User: The target is a bacterial DksA C4-type domain-containing protein. Its site is a helical surface mixing hydrophobic and charged side chains, and the binder is an 80-residue minibinder.

Target: MMANPAWKPPLLRKGKEVAELLEAVLWGKEVDLACLPAPASPGEDPELRLRSFLEQIDRAIKAFDTDQYGRCECCGVDLDHLAMDQQPWLARCPAHTGRWAS

Starting binder: MDEEELLEELIKLVKESIGEDDENGEEKIEEFIEAFRILLYSDDEEAILRAKVALYKMDFSAEIFRAIRRIVRLFRRRKQ

Here is the predicted structure of the unmutated complex.
Amino acid sequence: MMANPAWKPPLLRKGKEVAELLEAVLWGKEVDLACLPAPASPGEDPELRLRSFLEQIDRAIKAFDTDQYGRCECCGVDLDHLAMDQQPWLARCPAHTGRWAS
Amino acid sequence: MDEEELLEELIKLVKESIGEDDENGEEKIEEFIEAFRILLYSDDEEAILRAKVALYKMDFSAEIFRAIRRIVRLFRRRKQ
Repeated sequence: MMANPAWKPPLLRKGKEVAELLEAVLWGKEVDLACLPAPASPGEDPELRLRSFLEQIDRAIKAFDTDQYGRCECCGVDLDHLAMDQQPWLARCPAHTGRWAS
Repeated sequence: MDEEELLEELIKLVKESIGEDDENGEEKIEEFIEAFRILLYSDDEEAILRAKVALYKMDFSAEIFRAIRRIVRLFRRRKQ
């Protein structure tokens, strides 16, 4: 199924929010990072966390330009629509997210 | 003018950051200028976001990012 264009506005809003947080950090301000994905390692630099998430958002936006939005970047399967409604920046199916727990 | 001096100073800093020996240096400078112009003048929120992302990918120092932000805010506040 093709991507629903209704997912793009929430994605852009999240991108703007993350970009504003990154900007604040670059000015030396303290920011609340509770809304970000868990850090790759304990004590990960806030700037790096924000950049990483912003790059993920950018990849999702670019996927609209190439008609790849809503497909796993690793295997090409269609992503779950309910998951996309909640997290429009998703680019990987559950098998490839690294959240695969035992 | 002050705006022109600020822009020239920023471009000098960007060139120093990229380095003259970078084989893609001219391309990177052109990408910077294009993105920066969008930050200065565009009213399109998507274009602005994409320009910011492009600039963050260039791996500039925090000093350069602060200079970019300062100049953009100055231009936007003038509403000229």

What verdict would you give the binder change Tyr56Leu?

Model: Favourable; predicted binding goes up. All structures and outcomes here are computed, not measured, and may be mistaken.

On binder helix 3, leucine keeps tyrosine's contacts with target Leu22, Leu54 and Arg51, trading Leu26 for Ala19. Binder Arg50 also gains packing against target Ile61, and binder Lys57 a salt bridge to target Glu55. The smaller side chain may let the helix settle better. This candidate becomes the template, the design that further changes build on.

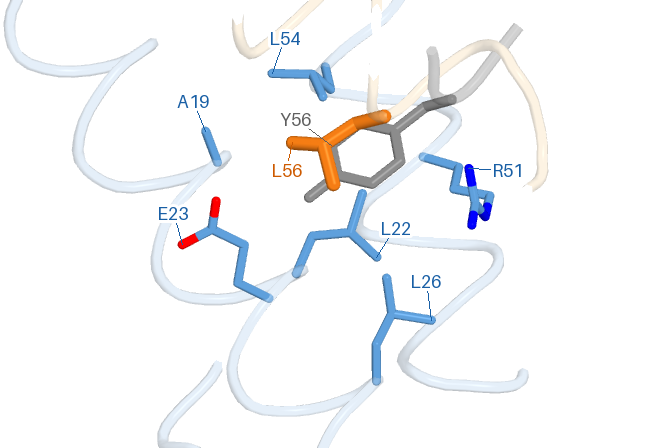
Tyr56Leu, with the old side chain gray, the new one orange and target residues, including Ala19, Leu22 and Leu54, blue. Each close-up shows one of several predicted models, with close polar atoms joined by dashes; the description keeps to bonds found in a majority of the models.

User: Is it true that Arg50His/Arg69Leu would leave binding unaffected?

Model: Yes, essentially unaffected in the prediction. Salt bridges to target Asp65 and Glu23 disappear, but His50 hydrogen-bonds to target Asp58, and Leu69, on helix 4, rests against target Glu23. Gains may offset losses. The template stays.

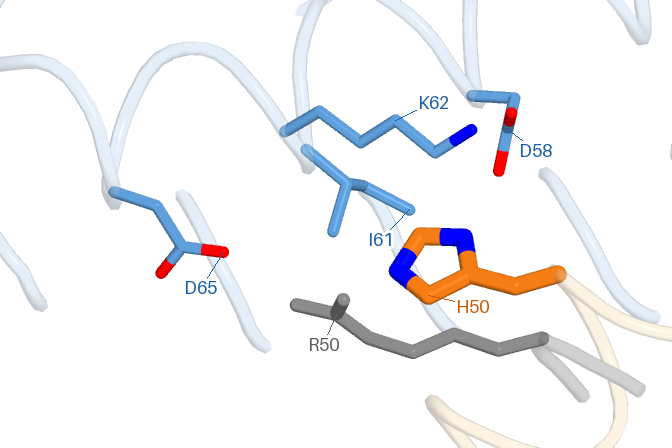
Arg50His beside target Asp58, Ile61, Lys62 and Asp65.

User: Is binding preserved, improved or reduced following Glu46Asp/Lys52Ala/Lys57Val?

Model: Reduced, as modelled. Along helix 3, position 46 loses its salt bridge to target Lys8, and 52 lets go of target Ala19 and Glu23. Val57 touches target Glu55 and Asp58 but cannot pair with their charges as lysine does. Lost charge pairing is a plausible cause, though the blame cannot be divided.

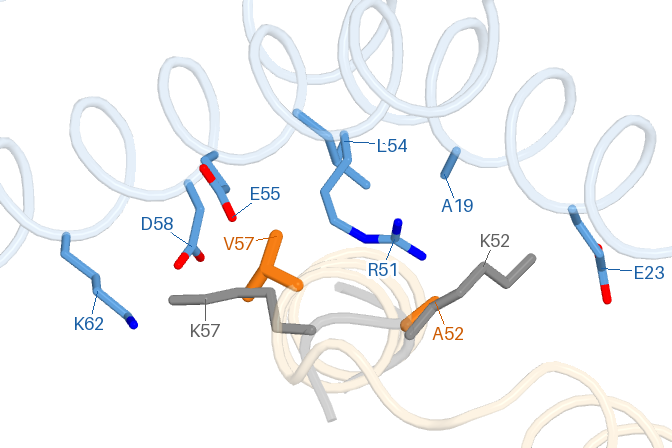
Lys57Val and Lys52Ala with target Ala19, Glu23, Glu55 and Asp58.

User: How would you judge Leu49Asp/Lys57Tyr/Arg69Phe?

Model: Very unfavourable; predicted binding falls sharply, and no reliable bound arrangement emerges. In the template, Leu49 lies against target Leu12, Gly15 and Lys16, where burying aspartate's charge could be costly. The other changes remove the positive partners of target Glu55, Asp58 and Glu23, so all three may contribute.

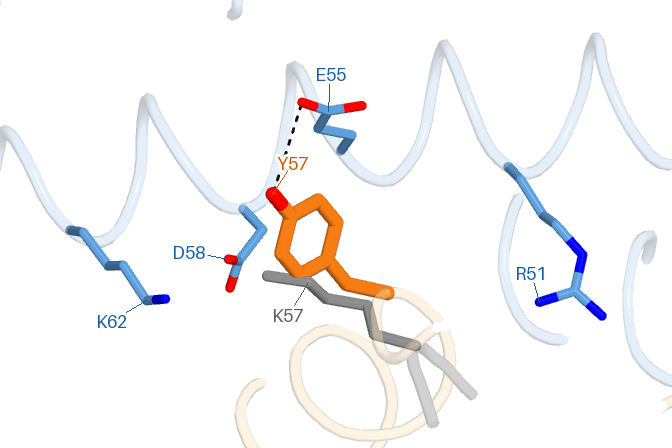
Lys57Tyr near target Glu55, Asp58 and Lys62.

User: Would Leu56Thr/Asp59Trp leave binding as it is?

Model: No, binding is expected to drop steeply. Small, polar threonine replaces the leucine covering target Ala19, Leu22 and Leu54, while bulky tryptophan replaces a loop aspartate paired with target Arg51. Either could hurt, but the complex is too uncertain to show new contacts.

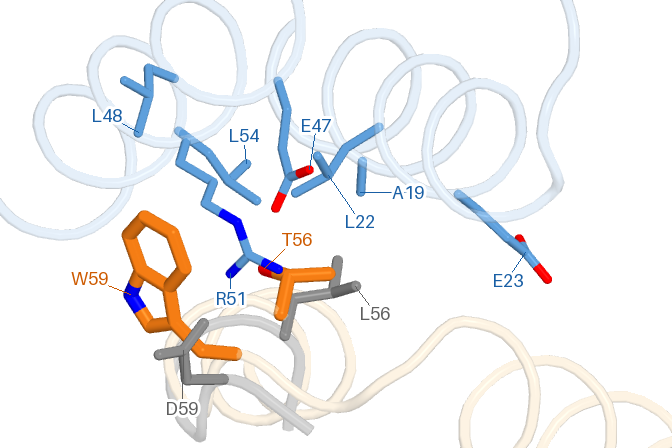
Leu56Thr and Asp59Trp with target Leu22, Glu47, Arg51 and Leu54.

User: Does Val53Ala preserve, improve or reduce binding?

Model: It greatly reduces predicted binding, leaving the binder without a dependable placement. Val53, on helix 3, sits against target Leu54 and Asp58. Alanine has two fewer methyl groups, which suggests that this spot needs filling.

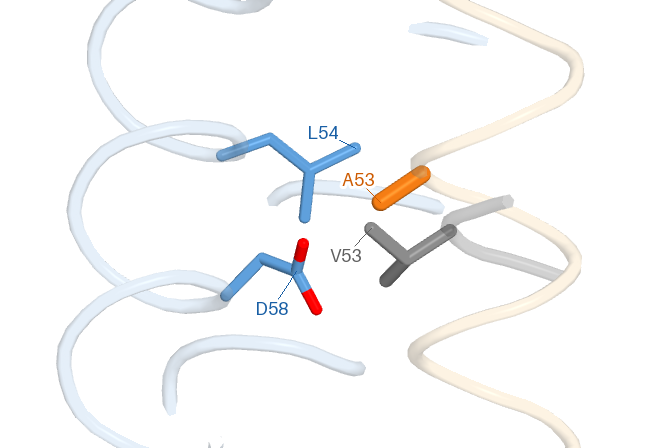
Val53Ala opposite target Leu54 and Asp58.

User: What is your verdict on Arg50Asn/Leu56Glu/Ala62Phe?

Model: Strongly unfavourable; computed binding goes far down, with no trustworthy complex. Glutamate brings charge to the position facing target Leu22 and Leu54, a likely penalty. However, Asn50 also gives up the charge that pairs with target Asp65, and Phe62 adds bulk where alanine only grazes target Leu26.

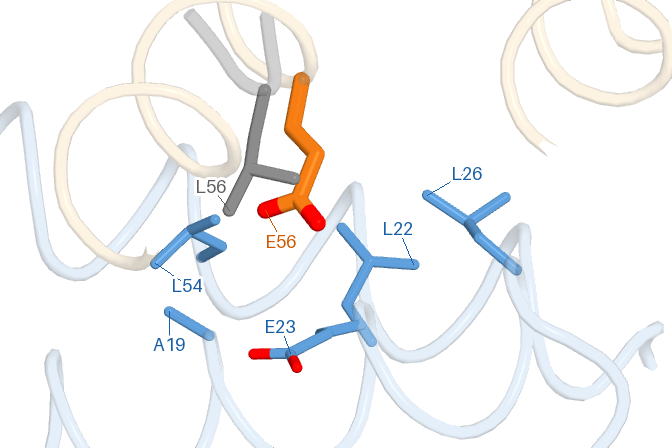
Leu56Glu among target Ala19, Leu22, Glu23 and Leu54.

User: Is it true that Glu46Asp alone would make no difference?

Model: No, predicted binding drops heavily, and the binder's placement becomes unclear. Glu46 pairs with target Lys8 and leans on target Leu12; aspartate, one carbon shorter, may not reach as well. Yet the earlier triple containing this change suffers less, which the contacts do not explain, so the penalty's size is uncertain.

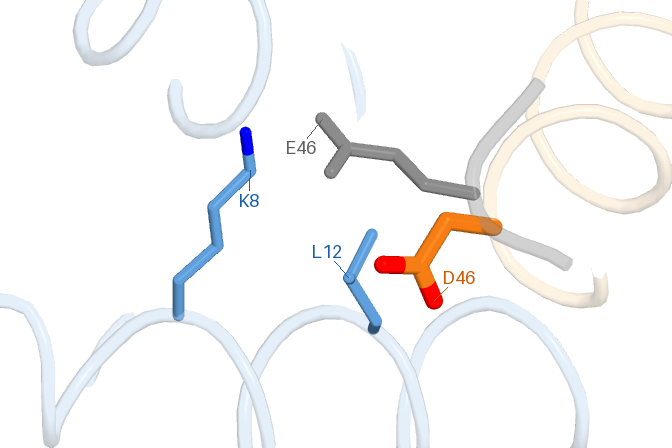
Glu46Asp beside target Lys8 and Leu12.

User: Is binding preserved, improved or reduced after Glu8Lys?

Model: Preserved, by prediction. Binder position 8, on helix 1, makes no lasting target contact with either charge. The template still carries only Tyr56Leu.

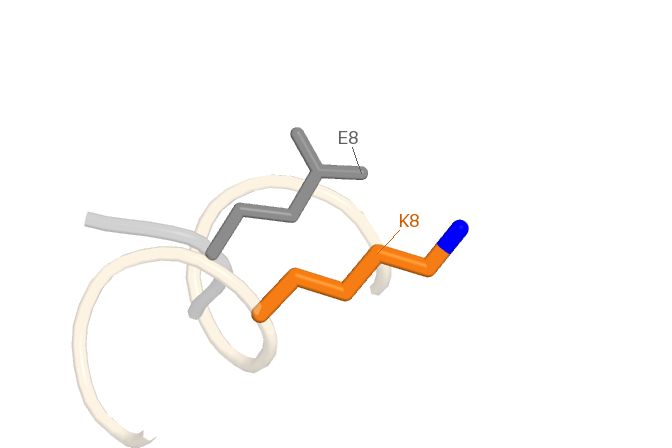
Glu8Lys, with no target residue close enough to draw.

User: What verdict does Lys52Arg/Arg66Phe get?

Model: Favourable; modelled binding goes up. Lys52 merely rests against target Ala19 and Glu23, whereas arginine forms salt bridges with target Glu20 and Glu23. On helix 4, Phe66 keeps arginine's contact with target Trp27, whose ring may suit an aromatic neighbour. Either change could be responsible, and both enter the template.

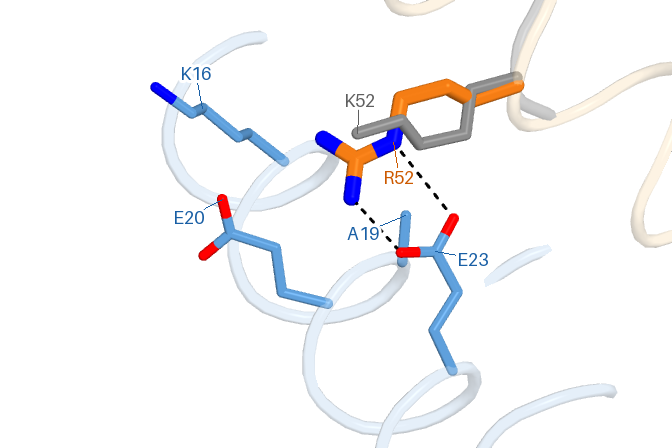
Lys52Arg with target Lys16, Ala19, Glu20 and Glu23.

User: Would binding be unaffected by Val53Ile/Asp59Gly?

Model: No, it is predicted to rise. Ile53 meets the same target residues as valine, Leu54 and Asp58, with one more carbon. Gly59 gives up a marginal contact with target Arg51 and may relax the loop. Better filling at 53 would fit the alanine result, but is not isolated here. Both changes are carried forward.

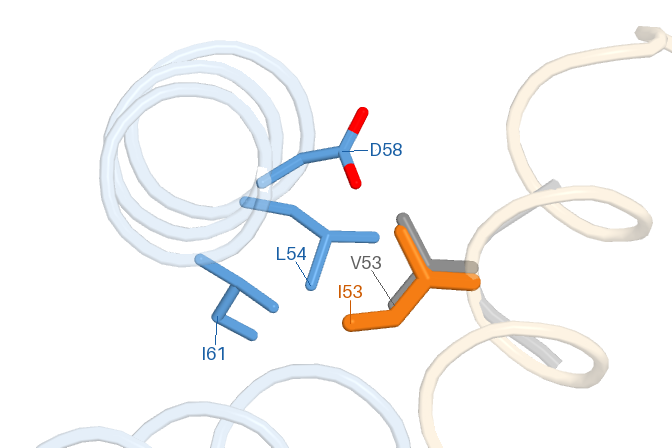
Val53Ile near target Leu54, Asp58 and Ile61.

User: Following Arg52Ser, is binding preserved, improved or reduced?

Model: Preserved, as computed. Serine loses both salt bridges, to target Glu20 and Glu23, and forms nothing steady instead. Those bridges therefore look dispensable, perhaps because water competes for them. The template keeps Arg52.

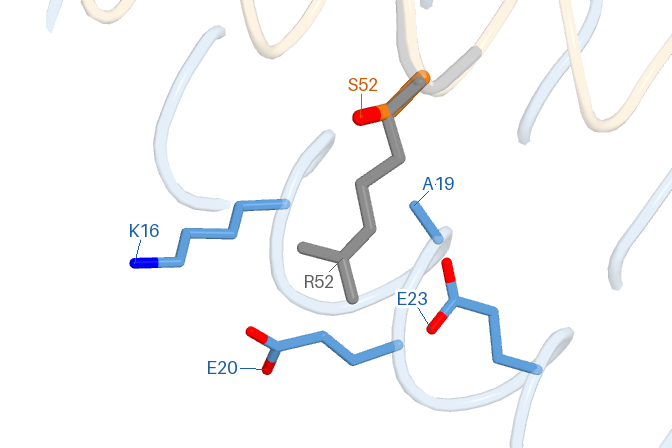
Arg52Ser beside target Glu20 and Glu23.

User: How do you rate Leu56Tyr/Phe66Tyr?

Model: Unfavourable; predicted binding goes down. Tyr56 picks up target Leu26 and loses Glu23, while Tyr66 keeps target Trp27 and loses Leu26. Binder Leu49 also parts from target Lys16. This agrees with the earlier preference for leucine at 56, although the added hydroxyl at 66 may matter too.

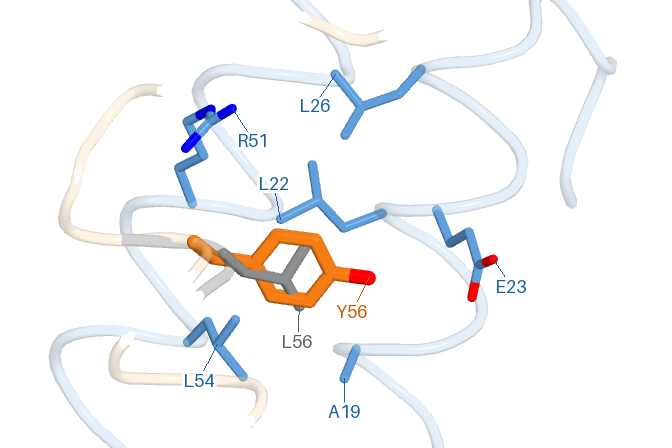
Leu56Tyr among target Leu22, Glu23, Leu26 and Leu54.

User: Is it true that Ile33Leu/Ile64Val/Ala67Leu would leave binding unaffected?

Model: No, computed binding rises. None of these positions, on helices 2 and 4, holds a target contact before or after. Elsewhere, binder Ala62 and Phe65 now meet target Leu26 in place of binder Phe66, and binder Arg52 reaches target Ala19. Repacking within the binder may adjust its binding face. All three join the template.

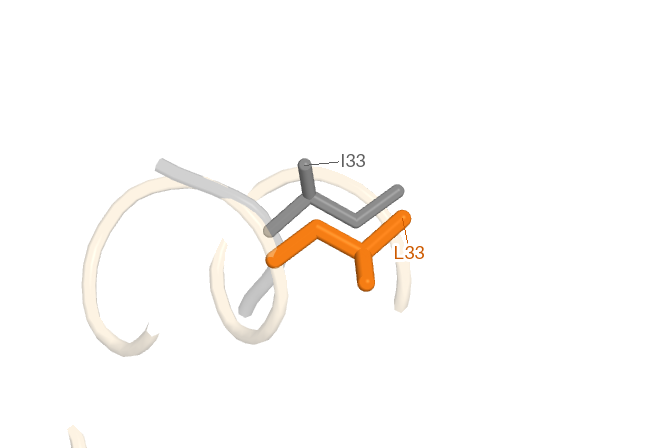
Ile33Leu, with no target residue within drawing range.

User: Does Ile48Arg/Phe65Ile preserve, improve or reduce binding?

Model: It preserves predicted binding. Neither residue at 48 engages the target steadily. Ile65 only brushes target Glu23 and Leu26, so phenylalanine's firmer contact with that leucine seems optional. Neither change is kept.

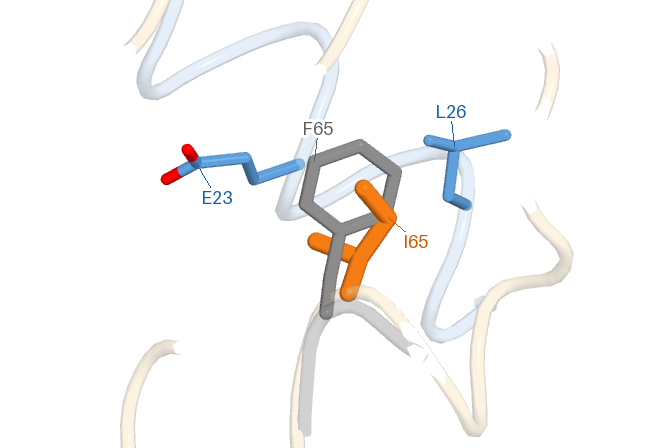
Phe65Ile near target Glu23 and Leu26.

User: What verdict would you give Glu23Lys/Glu30Arg/Arg73Ser?

Model: Neutral; predicted binding is flat. These binder positions, in a loop, helix 2 and helix 4 respectively, have no stable target contact in either form, which probably explains why the charge shift matters little. The template stays.

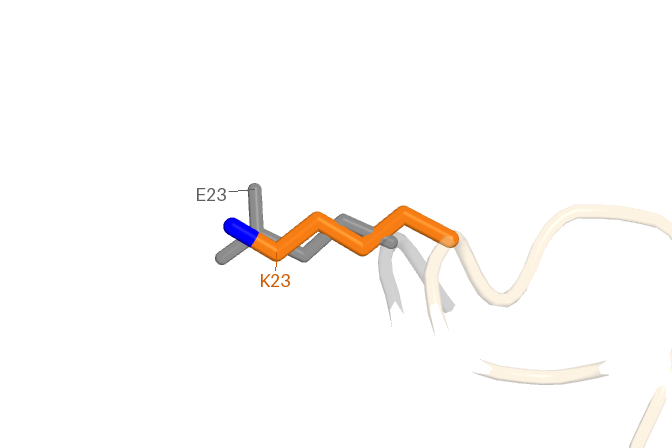
Binder change Glu23Lys, with no target residue near enough to show.

User: Which design is best overall, and what does this target want?

Model: The best carries Ile33Leu/Lys52Arg/Val53Ile/Tyr56Leu/Asp59Gly/Ile64Val/Arg66Phe/Ala67Leu. It is predicted to bind far better than the start, with a confidently modelled interface.

Final binder: MDEEELLEELIKLVKESIGEDDENGEEKIEEFLEAFRILLYSDDEEAILRARIALLKMGFSAEVFFLIRRIVRLFRRRKQ

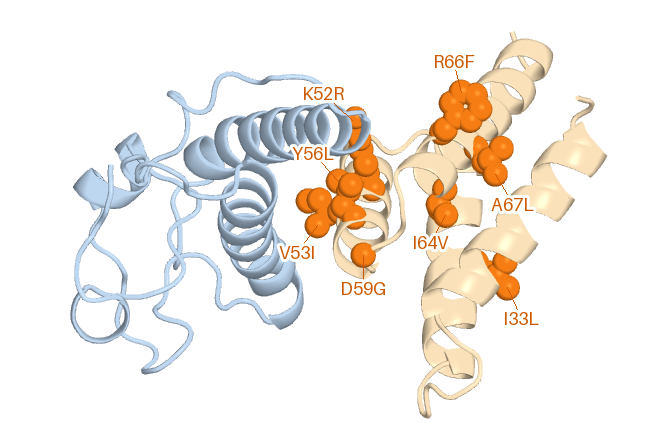
The final complex, with the target pale blue, the binder pale orange and side chains that differ from the start as orange spheres.

The predictions favour an aliphatic stripe along binder helix 3: leucine at 56 against target Ala19, Leu22 and Leu54, isoleucine or valine at 53 against target Leu54 and Asp58, and probably leucine at 49 against target Leu12. Around it, they favour glutamate at 46 to reach target Lys8 and, judging only from combined changes, lysine at 57 for target Glu55 and Asp58. Helix 4 covers target Leu26 and Trp27 with Ala62, Phe65 and Phe66, possibly helped by packing within the binder.

Binder positions 50, 52, 65 and 69 appear more tolerant. The changes to avoid are shrinking 53, shortening 46 and placing tyrosine at 56, and probably also putting polar or acidic side chains at 49 or 56 or removing the positive charge at 57.